# Designing an antibody Fv against a PqqD family protein

The target is a PqqD family protein from Chloroflexota.

Target sequence (residues named without a prefix): MAEKRAAKRPYPAPGYHVEELDGEILLFNMSSQKILHTNQTGALVWKLCNGERTAEEIARLLQAAYPDAAAQIGAEVPLILDSFAAEGALAWR

Starting Fv (heavy chain H: and light chain L:, each numbered sequentially): VH: QVQLVQSGAEVKKPGASVKVSCKASGYNFTLSSMHWVRQAPGQGLEWMGETEFYNGKTTYNEKFKGKATMTRDTSTSTAYMELSSLRSEDTAVYYCTIKRLFIDALAYWGQGTLVTVSS VL: DIVMTQTPLSLSVTPGQPASISCRSSQSLYSSILGNSLEWYLQKPGQSPKLLIYKASNRFSGVPDRFSGSGSGTDFTLKISRVEAEDVGVYYCFQSVKRLATFGQGTKLEIK

All structures and binding outcomes here are computed predictions, with no experimental measurements behind them.

## Round 1

When L:V97F + L:A101S is modeled in CDR-L3, the complex with the target is stabilized. L:V97 has no lasting contact, whereas L:F97 lies against target E24 and H37 and makes a backbone hydrogen bond to H37. Nearby, L:S31 also comes to rest on H37.

Neither L:A101 nor L:S101 engages the target, so the longer reach of the aromatic ring is the likelier explanation, although the replacements are not tested separately. This variant becomes the baseline, the design on which further replacements are made.

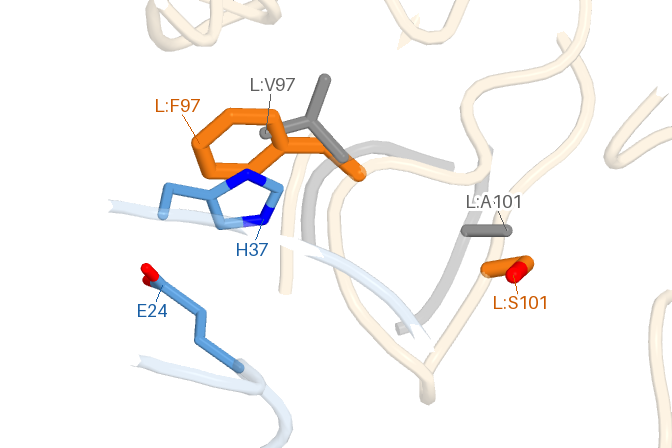
L:V97F + L:A101S beside target E24 and H37, with old side chains in gray, new ones in orange and target residues in blue. In every panel, a dashed line is a polar contact in that particular model; the text goes by what most predictions agree on, which may be fewer bonds.

## Round 2

With H:L101F + L:K98R in place, the binder is predicted to underperform the baseline. In CDR-H3, H:L101 touches target Q40 and Y66; phenylalanine keeps Y66 but trades Q40 for T41 and L44. In CDR-L3, L:R98 still lies against E24 but lacks the lysine's salt bridge to it.

Preserving a charge does not guarantee preserving an ion pair, and that loss may outweigh the added packing. Both replacements are dropped.

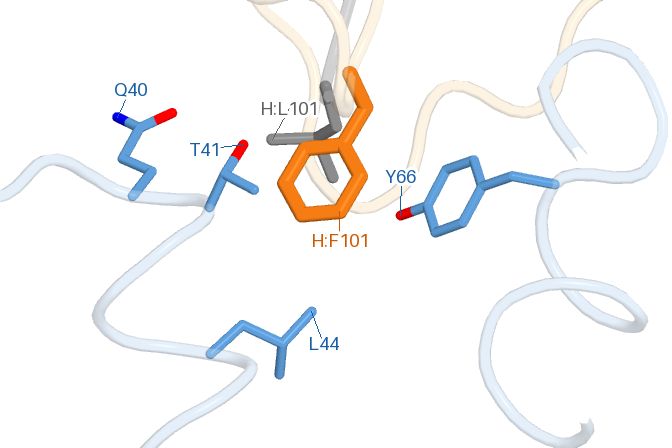
H:L101F with target Q40, T41, L44 and Y66.

## Round 3

The L:I33Y + L:L34T variant is compared with the baseline, and its predicted binding is far worse. In CDR-L1, L:I33 sits on a largely nonpolar patch formed by target L36, S83 and F84. Tyrosine leaves L36 and spreads onto H37, T38, G42 and I80. L:T34 retains the leucine's contacts with T38 and N39 and adds a hydrogen bond to H37.

The new contacts do not explain so large a drop. The bulky ring may shift the fit, since H:F102 also loses target V45. The baseline stands.

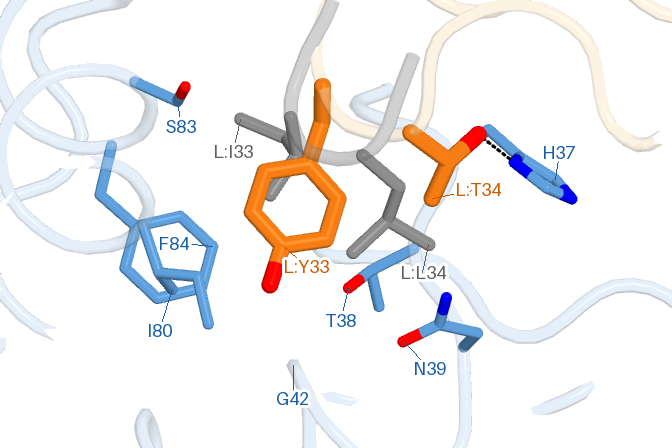
L:I33Y + L:L34T among target H37, T38, N39, I80, S83 and F84.

## Round 4

Next comes H:L31F + H:F102W, which gives a looser predicted binder than the baseline. In CDR-H1, H:L31 contacts target L44 and Y66 and makes a backbone hydrogen bond to Y66; phenylalanine only grazes Q40 and Y66. In CDR-H3, H:F102 occupies a hydrophobic pocket lined by T41, V45, L62, I73 and V77. Tryptophan keeps all of these and reaches Y66 and I80.

The cost could come from the weakened CDR-H1 contact or from crowding in the pocket. Neither replacement is kept.

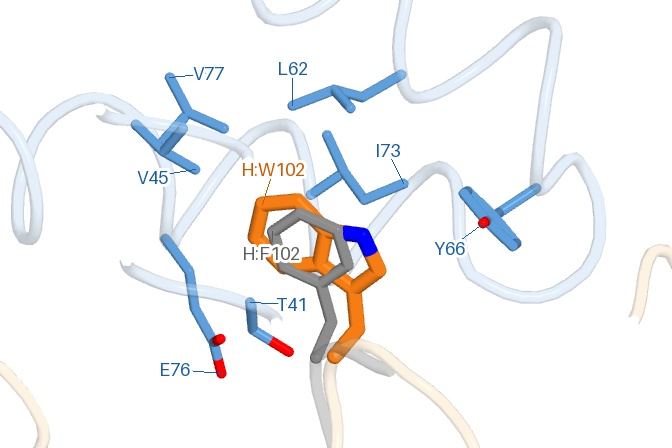
H:F102W among target T41, V45, L62, Y66, I73 and V77.

## Round 5

In the calculations, H:D104S + L:F97Y appears to compromise binding severely. In CDR-H3, H:S104 hydrogen-bonds to target N39 and T41 just as the aspartate does. L:Y97 holds on to H37 but leaves E24, and H:F102 loses V77.

These small changes explain the outcome only in part. A neutral serine may make weaker hydrogen bonds than a carboxylate, or the tyrosine hydroxyl may be poorly accommodated. The baseline is unchanged.

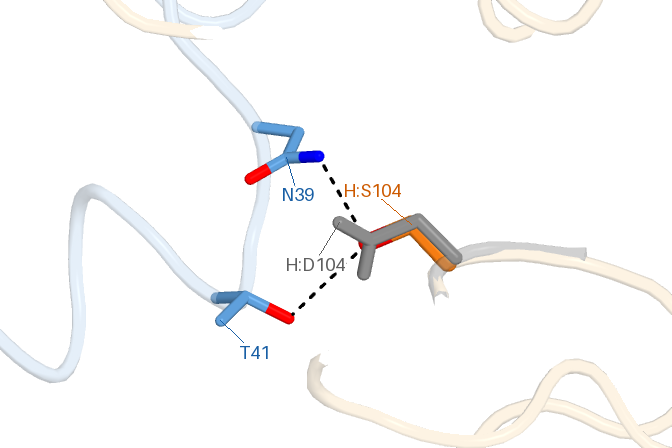
H:D104S with target N39 and T41.

## Round 6

If the binder takes on H:D104P + L:I33K, its engagement with the target is expected to be greatly impaired. The variant cannot be placed reliably on the target, so we can reason only from the old contacts. Proline cannot supply the aspartate's hydrogen bonds to N39 and T41, and it constrains the backbone. Lysine would bring a charge to the patch around L36 and F84. Either could be disruptive, and both are discarded.

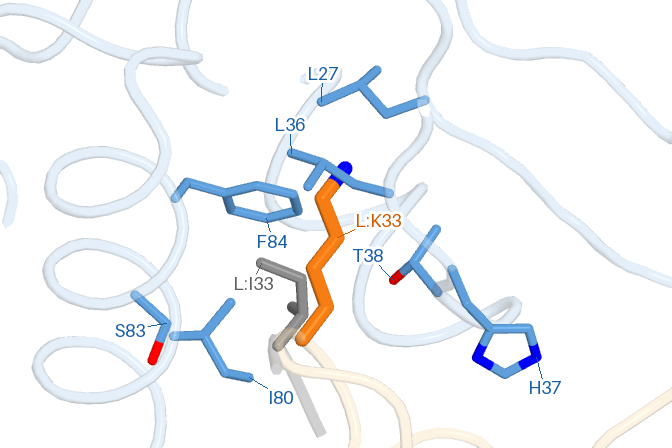
L:I33K laid onto the baseline pose, near target L36, S83 and F84.

## Round 7

When H:L31M + L:I33Y is modeled, the complex is strongly destabilized. H:M31 keeps target L44 but gives up both the packing and the hydrogen bond with Y66. This time L:Y33 retains L36 and S83, loses F84 and hydrogen-bonds to E87. Elsewhere, H:E52 moves close to the like-charged E20.

In both of its appearances, L:Y33 abandons part of the isoleucine's patch. That suggests a shape mismatch, though its partner replacements may share the blame. We keep the baseline.

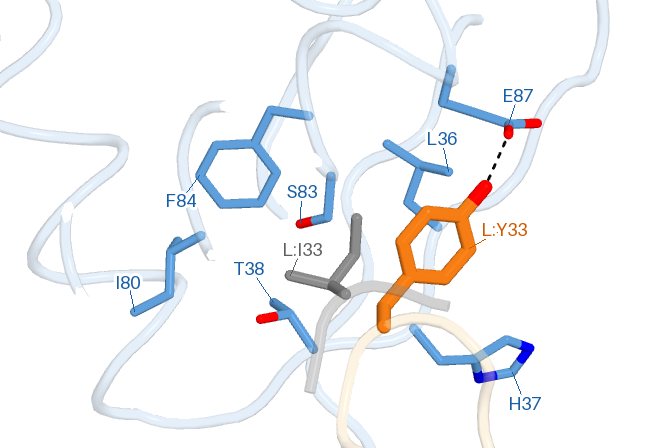
L:I33Y with target L36, S83, F84 and E87.

## Round 8

With H:K57F + L:I33V in place, the modeled binder falls short of the baseline. H:K57 in CDR-H2 forms a salt bridge with target E20, which phenylalanine merely brushes. L:V33, one carbon smaller than isoleucine, keeps S83 and F84 but no longer reaches L36. The salt bridge from L:K98 to E24 also disappears.

Poorer charge pairing and thinner packing are both plausible causes. The pair is set aside.

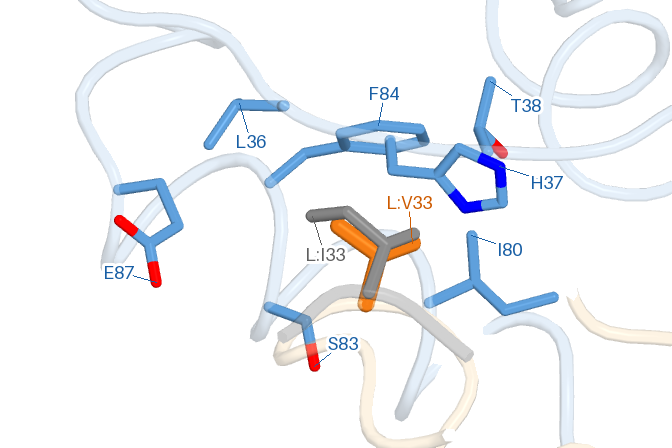
L:I33V with target L36, S83 and F84.

## Round 9

The L:S37L + L:Y54T variant is weighed against the baseline, and its computed binding is better. In CDR-L1, L:S37 has no steady contact, and leucine makes only a glancing one with target H37. The framework residue L:Y54 hydrogen-bonds to Q72, while threonine stays clear of the target. L:S31 gains a hydrogen bond to H37.

The direct contacts do not account for the improvement; perhaps leucine helps position CDR-L1. Both replacements enter the baseline.

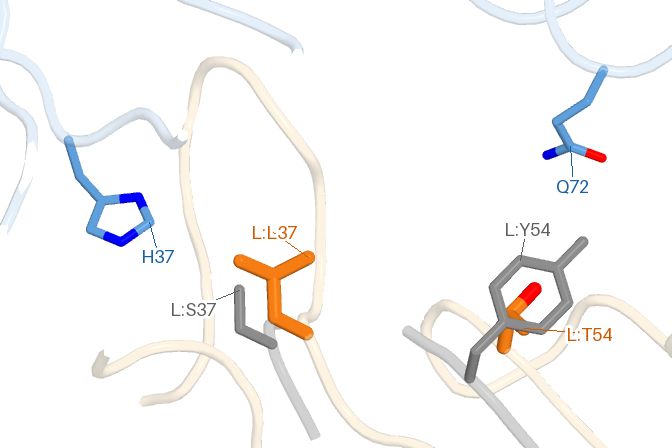
L:S37L + L:Y54T with target H37 and Q72.

## Round 10

Here we evaluate L:F97T + L:L100V, and the result is a much looser predicted binder than the baseline. Threonine loses both the packing and the backbone hydrogen bond between L:F97 and target H37. L:S31 also loses packing and a hydrogen bond there.

Neither L:L100 nor L:V100 makes a steady contact, so suspicion falls mainly on removal of the ring, consistent with round 1. The baseline stays.

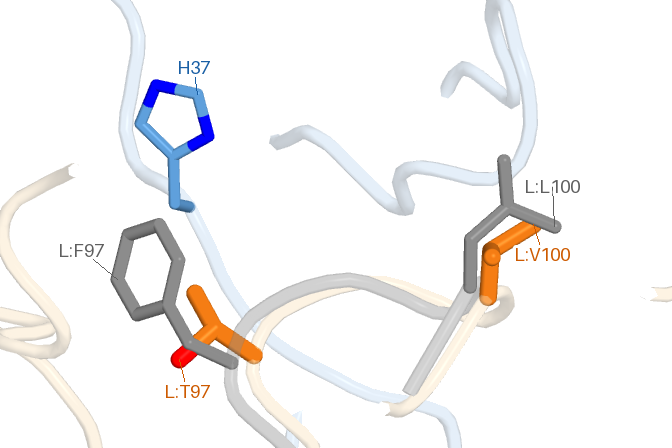
L:F97T + L:L100V with target H37.

## Round 11

According to the predictions, L:I33M + L:F97S sharply compromises binding. L:M33 covers the isoleucine's patch of target L36, S83 and F84 and also touches H37. L:S97, however, loses hold of H37, and L:S31 loses its hydrogen bond to that residue's backbone.

A small side chain in place of L:F97 again accompanies a large loss, so this round says little about methionine itself. Neither replacement is carried forward.

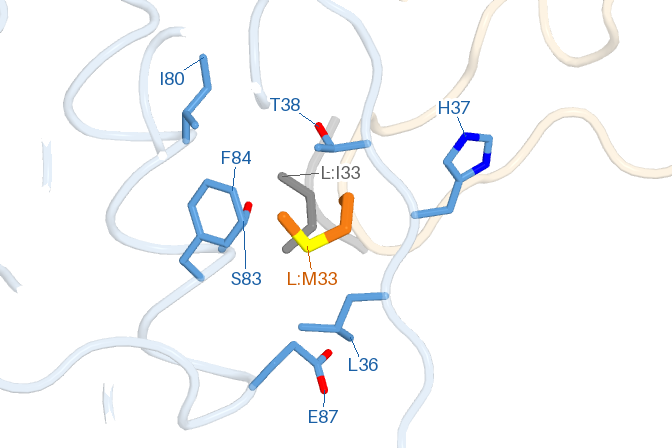
L:I33M with target L36, H37, S83 and F84.

## Round 12

If the binder takes on L:L37I + L:R99T, its engagement is expected to be roughly preserved. L:I37 skims target H37 as leucine does. In CDR-L3, L:R99 forms a salt bridge with E20 and rests on G23. Threonine gives up the salt bridge but hydrogen-bonds to the G23 backbone through both its side chain and its main chain.

One kind of polar contact may compensate for the other. With no clear gain, the baseline is retained.

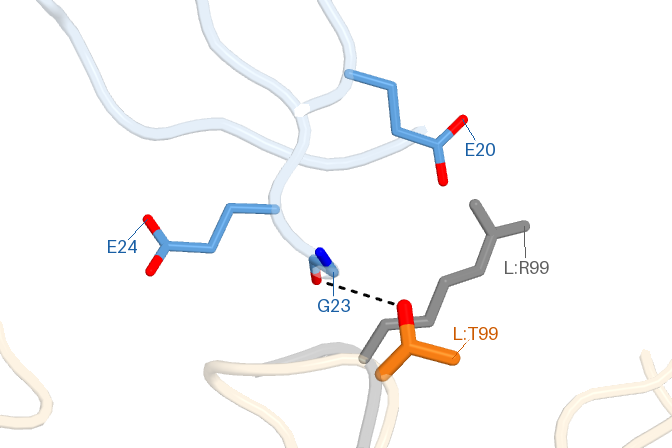
L:R99T with target E20, G23 and E24.

## Round 13

When H:L31G + L:I33R is modeled, the complex is heavily destabilized, and no dependable binding geometry emerges. Glycine removes the side chain that rests on target Y66, while arginine would put a long, charged group against L36 and F84.

The parallel with round 6 suggests that this patch tolerates positive charge poorly, although each case includes a second drastic replacement. Both changes are dropped.

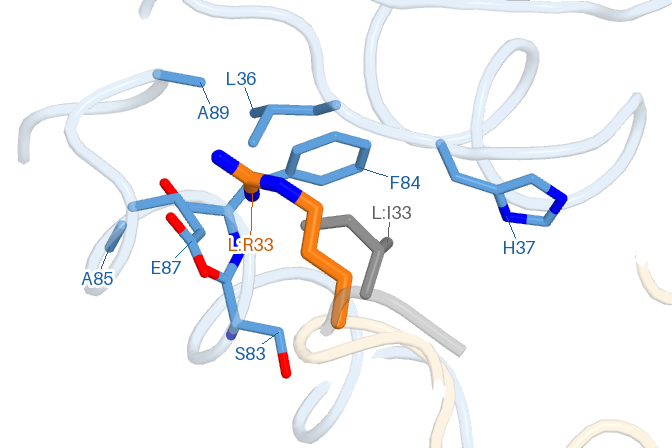
L:I33R laid onto the baseline pose, near target L36, S83, F84 and E87.

## Round 14

With L:S32H + L:L34M in place, the binder is predicted to outbind the baseline. L:S32 hydrogen-bonds to target E87; histidine instead lies against L36 and bonds to the H37 backbone, including a link between the two main chains. L:M34 keeps the leucine's T38 and N39 contacts and extends to T41 and I80. Between them, L:I33 trades L36 for T38 and gains its own main-chain hydrogen bond with H37.

CDR-L1 seems to pair more closely with the target strand, while flexible methionine fills the space alongside. The credit belongs to the pair, which joins the baseline.

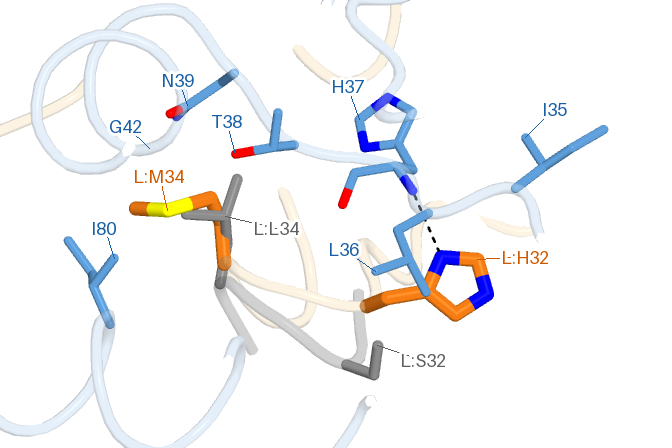
L:S32H + L:L34M with target L36, H37, T38, N39 and I80.

## Round 15

The H:L101E + H:F102Y variant is set against the baseline, and its predicted binding is worse. H:E101 keeps the leucine's contact with target Q40 and adds Y66, but finds no salt bridge. H:Y102 retains T41 and I73 while losing V45, L62 and V77.

A hydroxyl is probably costly to bury in this hydrophobic pocket, and the unpaired glutamate may add to the penalty. Neither replacement is adopted.

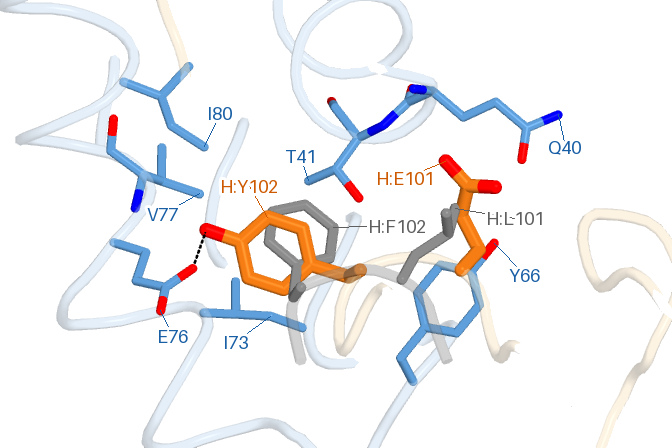
H:L101E + H:F102Y with target Q40, T41, Y66, I73 and V77.

## The final design

The best design comes from round 14 and carries L:S32H + L:L34M + L:S37L + L:Y54T + L:V97F + L:A101S, with the heavy chain unchanged. It is predicted to bind far better than the starting Fv, and its interface is modeled with confidence.

Final sequence: VH: QVQLVQSGAEVKKPGASVKVSCKASGYNFTLSSMHWVRQAPGQGLEWMGETEFYNGKTTYNEKFKGKATMTRDTSTSTAYMELSSLRSEDTAVYYCTIKRLFIDALAYWGQGTLVTVSS VL: DIVMTQTPLSLSVTPGQPASISCRSSQSLYSHIMGNLLEWYLQKPGQSPKLLITKASNRFSGVPDRFSGSGSGTDFTLKISRVEAEDVGVYYCFQSFKRLSTFGQGTKLEIK

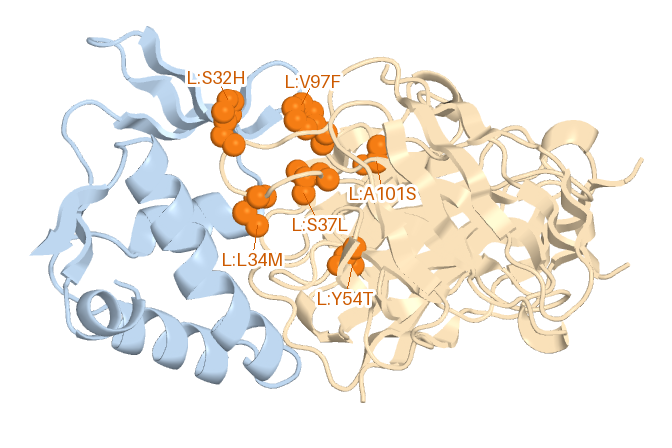
The whole final complex, with the target in pale blue, the binder in pale orange and side chains that differ from the start as orange spheres.

## What this target wants from a binder

The predictions favor close engagement of target H37, where every improvement adds contact. The preferred arrangement has the aromatic L:F97 against H37, hydrogen bonds from L:S31, L:H32 and L:I33 to its backbone, and flexible, nonpolar L:M34 reaching T41 and I80. For the neighboring S83 and F84 surface, they favor the medium-sized hydrophobic side chain of L:I33.

On the heavy chain, the favored designs keep H:F102 in the hydrophobic pocket, H:D104 bonded to N39 and T41, and leucines at H:31 and H:101 against L44, Y66 and Q40. Basic residues meet the target's acids: H:K57 and L:R99 pair with E20, L:K98 with D22 and E24, H:R100 with D68, and L:K55 with E76. Of these, L:R99 appears replaceable by a threonine that bonds to the target backbone.

The predictions disfavor small residues at L:97, tyrosine or positive charge at L:33, a larger or more polar ring at H:102, and loss of H:L31 or H:D104. Because every replacement is tested with a partner, these preferences for single positions remain inferences.